# Editing a nanobody against a DUF4936 family protein

The target is a DUF4936 family protein from Undibacterium, possibly a single domain of it. The binder is a nanobody (VHH).

Target sequence: MDCYVYFKTPQAQAAQVLQEQALWQQAIAAQLGCQGKLQRRPEIRDGLQTWMEVYRDVPPDFPARLSALLASQSLPLLNSVPRHQELFVDC

Starting nanobody: QVQLQESGGGLVQPGGSLRLSCAASGTTVGKYLMGWYRQAPGKERELVASIYGAGGTSYAESVEGRFTISRDNVKNTLYLQMNSLKPEDTAMYYCRDFNTDSWGQGTQVTVSS

The site on the target spans helical residues (Gln16, Pro76, Leu77, Asn79, Ser80), strand residues (Pro10, Leu48) and loop residues (Ala12, Gln13, Asp46, Gly47, Val81, Pro82). Numbering runs sequentially along each chain and follows no antibody scheme.

All structures and binding changes here are computational predictions, not experimental observations. Each mutant carries one edit to the nanobody and is compared with the baseline, the best design so far.

## 1. p.Leu33Met

Leu33, in CDR1, rests against the target's Pro10 and Val81, and their chains meet in a backbone-to-backbone hydrogen bond from Leu33 to Ser80. Methionine is predicted to weaken binding greatly. The mutant has no reliable pose; a longer, more flexible side chain may fit this nonpolar patch poorly.

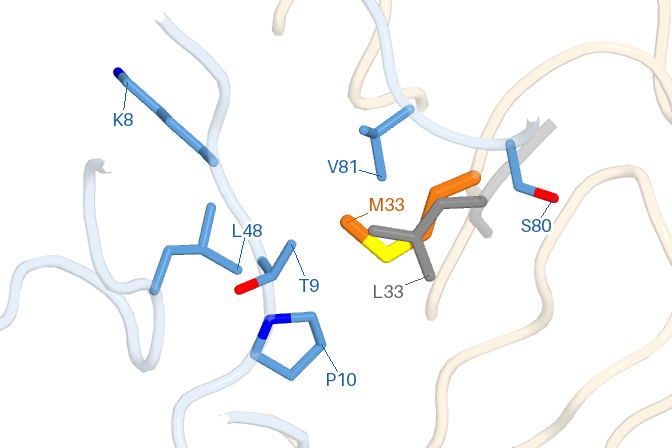
Close-up of p.Leu33Met near Pro10, Ser80 and Val81, with the old side chain gray, the new one orange and target residues blue. Here and below, any dashes link polar atoms that lie close in one sampled model; the discussion ignores those that don't recur across predictions.

## 2. p.Leu33Ile

Isoleucine replaces the same leucine beside the target's Pro10 and Val81. Predicted binding is much weaker, and the placement is uncertain. Isoleucine matches leucine in size but branches nearer the backbone, so shape probably matters as well as hydrophobicity.

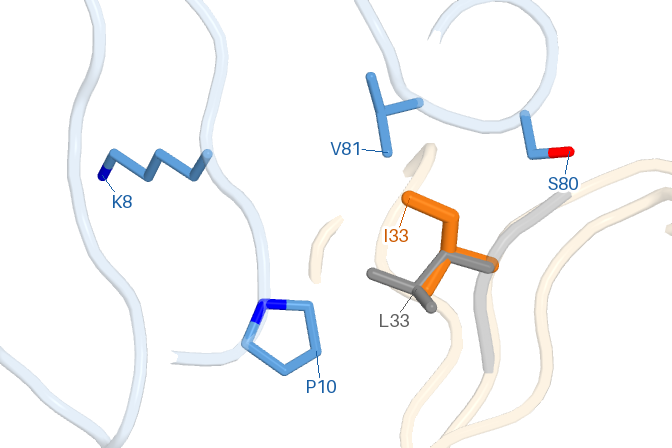
p.Leu33Ile overlaid on the baseline pose, near target Pro10, Ser80 and Val81.

## 3. p.Ala54Ser

Ala54, in CDR2, lies against the target's Pro76. Serine here is predicted to be deleterious. No dependable pose emerges, but a hydroxyl plausibly suits the nonpolar proline ring less than a methyl does.

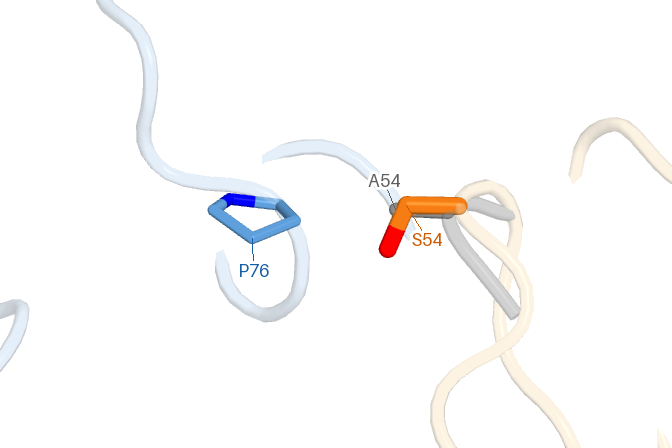
p.Ala54Ser beside target Pro76.

## 4. p.Phe98Val

Phe98, in CDR3, makes a hydrophobic contact with the target's Leu48. With valine, the predicted effect is strongly negative. The complex cannot be placed with confidence; valine may be too short to replace the ring.

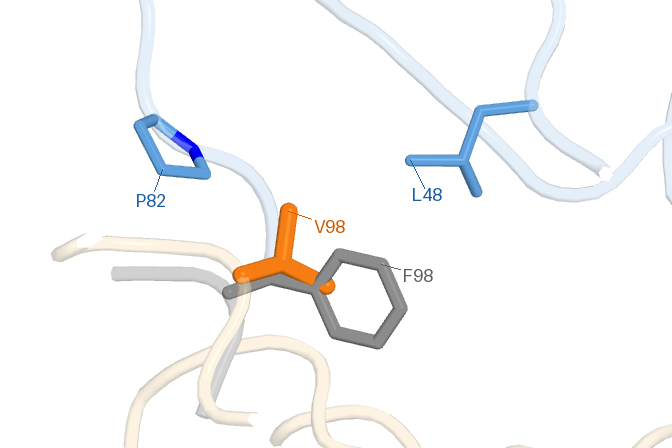
p.Phe98Val with target Leu48 and Pro82.

## 5. p.Tyr52Lys

Tyr52, in CDR2, lies across the target's Gln13, Pro76, Leu77 and Ser80. Lysine is predicted to weaken binding sharply. The pose is unresolved, though exchanging a broad ring for a thin, charged chain likely sacrifices packing against these uncharged residues.

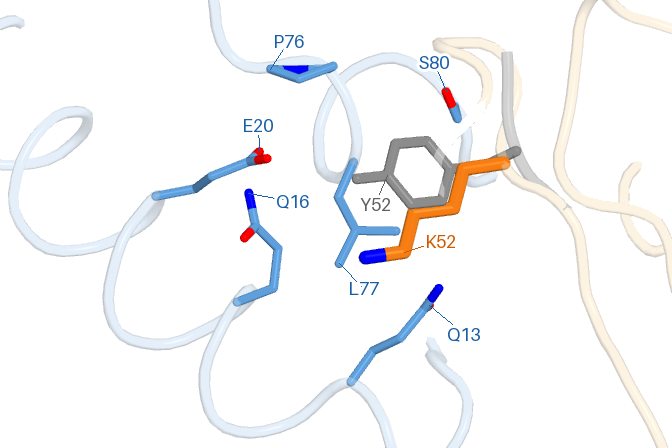
p.Tyr52Lys overlaid on the baseline pose, near target Gln13, Pro76, Leu77 and Ser80.

## 6. p.Ala54Leu

Leucine replaces the alanine that meets the target's Pro76. Predicted binding is far weaker, with no trustworthy pose. Taken with the serine mutant, this suggests that the position needs something both small and nonpolar.

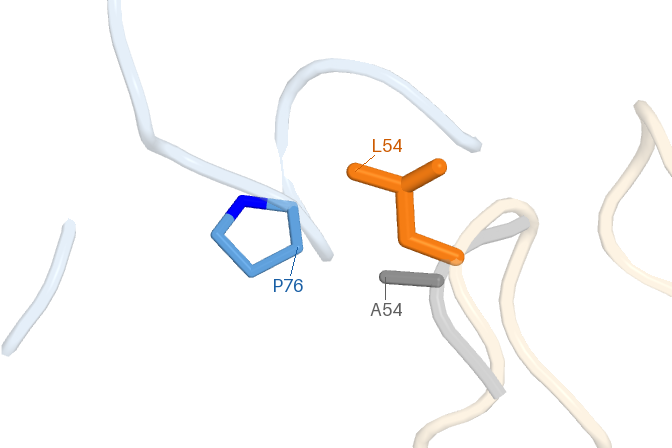
p.Ala54Leu overlaid on the baseline pose, beside target Pro76.

## 7. p.Thr57Ser

Thr57, in CDR2, only grazes the target's Gln13. Serine is predicted to strengthen binding, and the edit joins the baseline. Ser57 touches Gln13 just as lightly, so the contacts do not explain the gain.

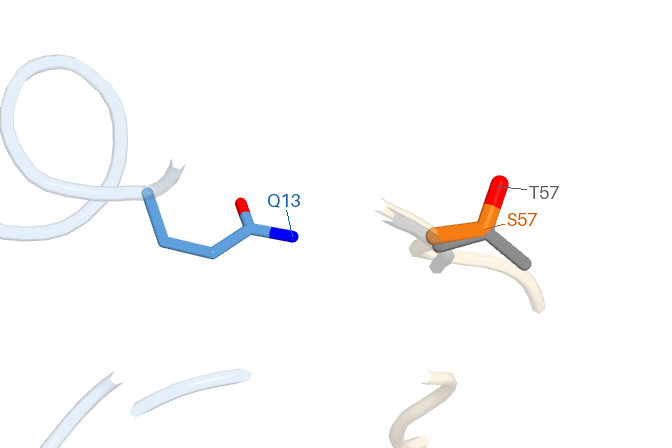
p.Thr57Ser beside target Gln13.

## 8. p.Asn99Phe

Asn99, in CDR3, brushes the target's Pro82. Phenylalanine is predicted to be strongly deleterious. The mutant lacks a convincing pose; aromatic rings often stack on proline, but there may be no room here.

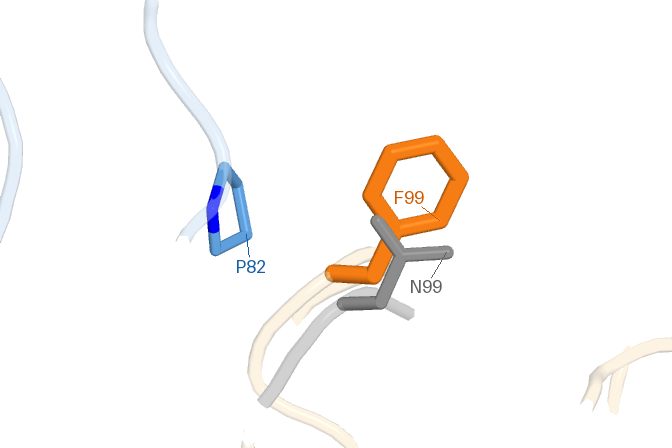
p.Asn99Phe beside target Pro82.

## 9. p.Asn99Gly

Glycine removes the asparagine side chain next to the target's Pro82. The predicted effect is large and negative, and the pose is uncertain. Losing so faint a contact hardly explains this; glycine may instead loosen CDR3.

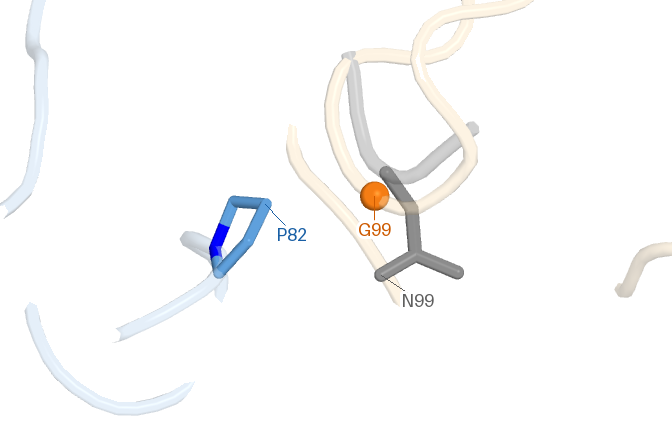
p.Asn99Gly beside target Pro82.

## 10. p.Asn99Asp

Aspartate keeps the shape of the asparagine bordering the target's Pro82 but adds a negative charge. Predicted binding is much weaker. No reliable pose shows why, although the charge or the lost hydrogen-bond donor could be responsible.

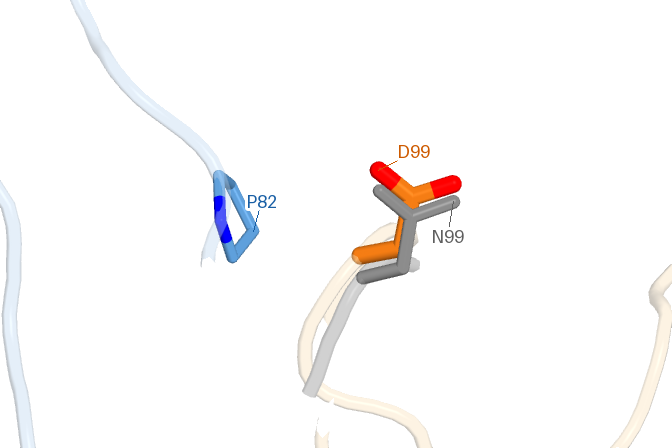
p.Asn99Asp beside target Pro82.

## 11. p.Arg96Asn

Arg96, in CDR3, makes glancing contact with the target's Asp46 and Leu48. Asparagine is predicted to weaken binding substantially, leaving the placement in doubt. Arginine's positive charge may complement Asp46 even without close contact.

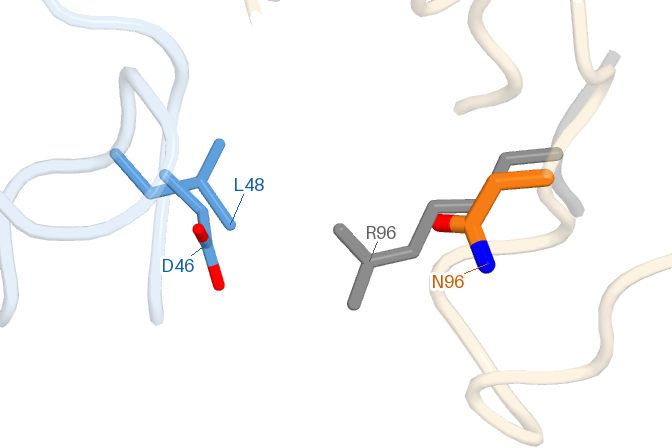
p.Arg96Asn with target Asp46 and Leu48.

## 12. p.Leu33Gly

Glycine strips away the leucine side chain that meets the target's Pro10 and Val81. The edit is predicted to be highly deleterious, and no credible pose results. Glycine can still form a backbone hydrogen bond, so lost packing or added flexibility is the likelier cause.

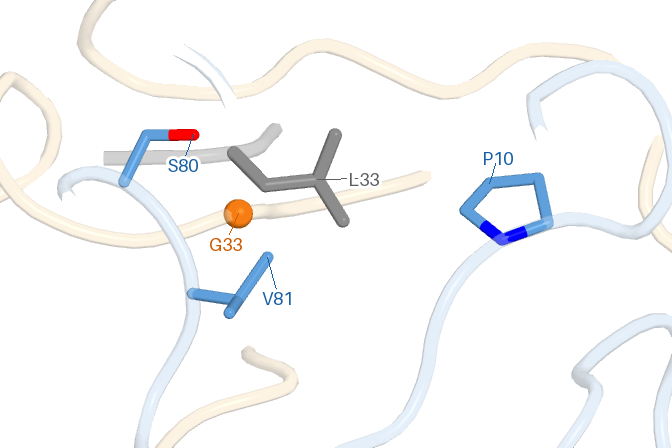
p.Leu33Gly with target Pro10, Ser80 and Val81.

## 13. p.Tyr32Trp

Tyr32, in CDR1, just reaches the target's Ser80. With tryptophan, predicted binding is stronger, and this mutant becomes the baseline. Trp32 settles against Ser80 and Val81, while the nanobody's Tyr52 loses its packing against Ser80. The larger ring probably covers surface that tyrosine leaves exposed.

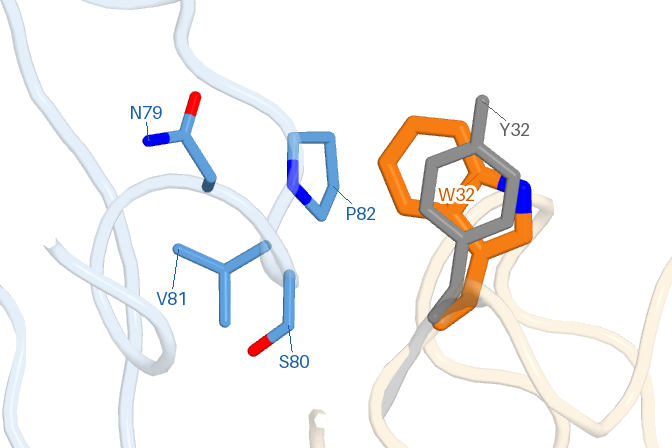
p.Tyr32Trp with target Asn79, Ser80, Val81 and Pro82.

## 14. p.Asn99Ser

Serine replaces the asparagine that skims the target's Pro82. The edit is predicted to be neutral, so the baseline keeps Asn99. Ser99 retains the light contact, and the nanobody's Trp32 now also meets Pro82. A small, uncharged polar residue seems acceptable here, though the other edits at this position are made without Trp32.

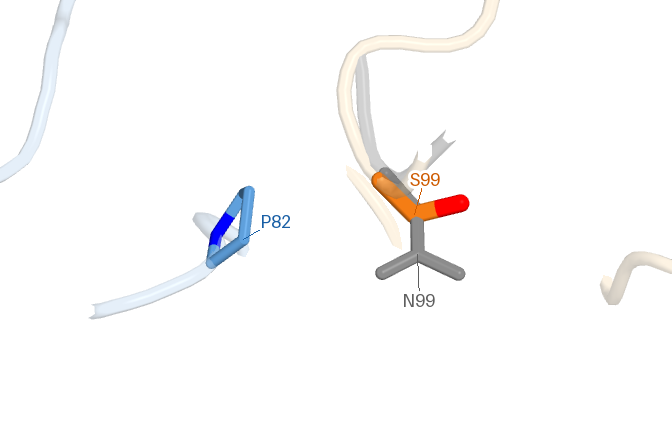
p.Asn99Ser beside target Pro82.

## 15. p.Leu33Ser

Serine takes the place of the leucine nestled against the target's Pro10 and Val81. The predicted effect is strongly negative, with no settled pose. Methionine, isoleucine, glycine and serine all fare poorly, suggesting that this patch needs leucine's particular nonpolar shape.

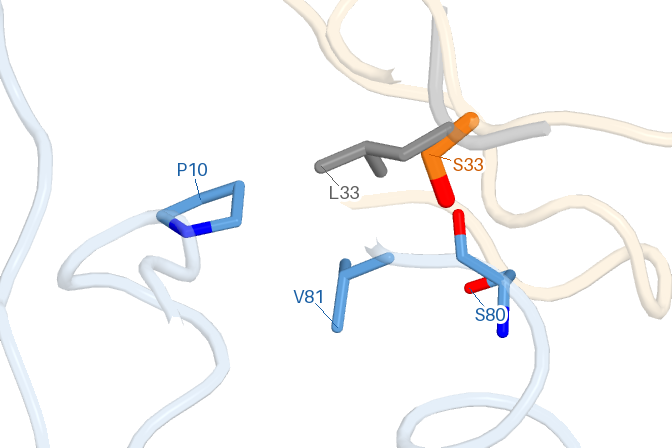
p.Leu33Ser overlaid on the baseline pose, near target Pro10, Ser80 and Val81.

## 16. p.Phe98Tyr

Tyrosine adds a hydroxyl to the ring that contacts the target's Leu48. Predicted binding is weaker. The nanobody adopts a different pose, with Tyr98 against the target's Asp57. Together with the valine mutant, this suggests that the original contact favors a large, wholly nonpolar side chain.

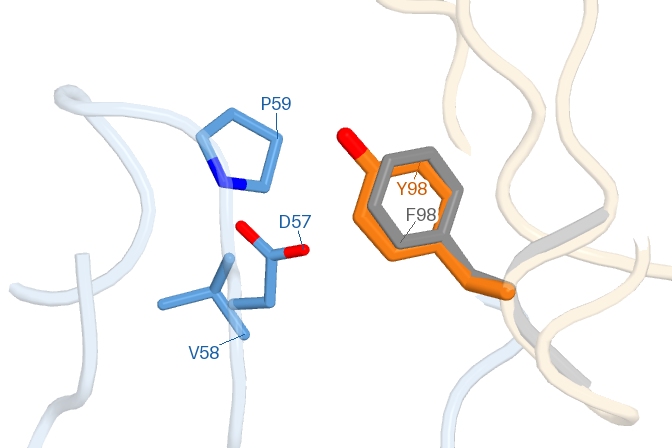
p.Phe98Tyr near target Asp57, Val58 and Pro59, with the baseline nanobody overlaid on the new pose.

## 17. p.Ser58Gly

Ser58, in CDR2, sits against the target's Gln13. Glycine is predicted to be beneficial, and the edit is carried forward. Gly58 only brushes Ala12 and Gln13, but the neighboring Ser57 gains a backbone hydrogen bond to Gln13. Removing the side chain may let CDR2 adjust enough to form it.

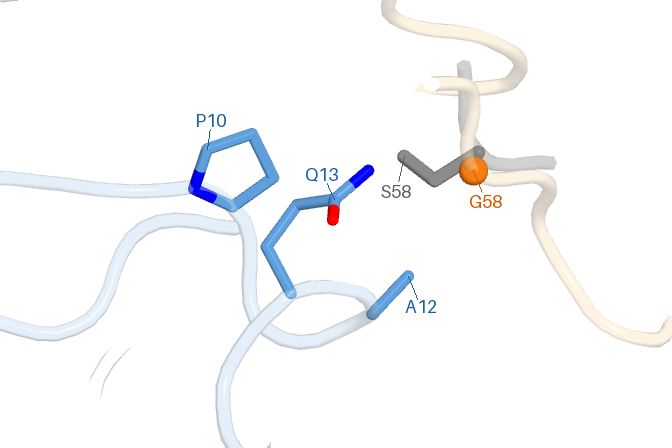
p.Ser58Gly with target Pro10, Ala12 and Gln13.

## 18. p.Trp32Thr

Threonine replaces the tryptophan covering the target's Ser80 and Val81. The edit is predicted to weaken binding greatly and is not kept. Thr32 makes only faint contact with Ser80, and the nanobody's Ser57 loses its hydrogen bond to Gln13.

Elsewhere on the nanobody, Ser50 gains a hydrogen bond to Gln13, Gly53 gains a backbone one to Ser80, and Asn99 presses against Pro82. These apparently cannot make up for the missing ring.

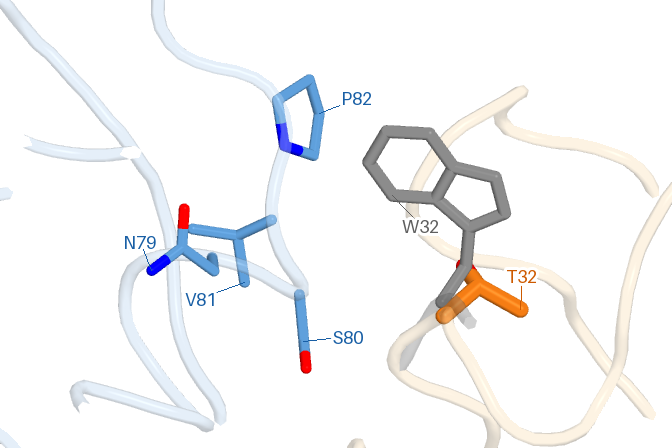
p.Trp32Thr with target Asn79, Ser80, Val81 and Pro82.

## What the predictions favor

The best design combines p.Tyr32Trp, p.Thr57Ser and p.Ser58Gly. Its predicted binding is far stronger than that of the starting nanobody, and its modelled interface is moderately confident.

Final nanobody: QVQLQESGGGLVQPGGSLRLSCAASGTTVGKWLMGWYRQAPGKERELVASIYGAGGSGYAESVEGRFTISRDNVKNTLYLQMNSLKPEDTAMYYCRDFNTDSWGQGTQVTVSS

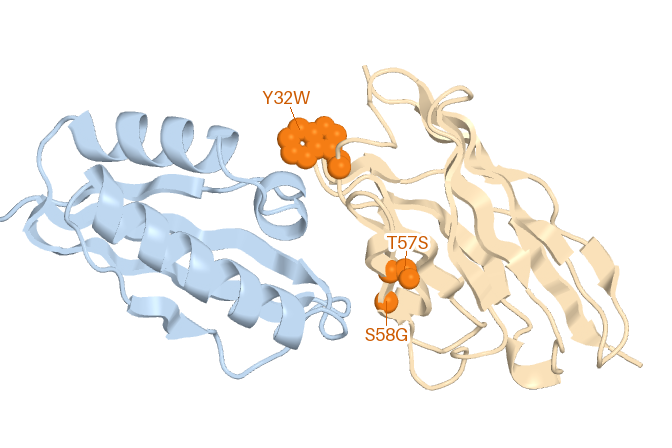
The final complex, with the target pale blue, the nanobody pale orange and side chains that differ from the start as orange spheres.

The predictions favor well-fitted nonpolar and aromatic side chains at the heart of the interface. In CDR1, Trp32 covers the target's Ser80 and Val81, while Leu33 fits against Pro10 and Val81 and bonds to Ser80 through the backbone. Tyr52 spans the target's Gln13, Pro76 and Leu77, and Phe98 meets Leu48. In the framework, Tyr37 hydrogen-bonds to the backbone of the target's Asp46 and Leu47 contacts Pro10 and Gly47, although neither is tested by an edit.

Around this core, the predictions favor small CDR2 residues: alanine at 54, serine at 57 and glycine at 58, with the Ser57 backbone bonding to the target's Gln13. In CDR3, they favor keeping Arg96 and having asparagine or serine at 99.

They argue against replacing Leu33, even conservatively, shrinking the rings at 32 or 98, putting lysine at 52, adding a hydroxyl at 54 or 98, or adding bulk at 54. Position 99 contacts the target only lightly, yet phenylalanine, glycine and aspartate are all predicted to be costly there.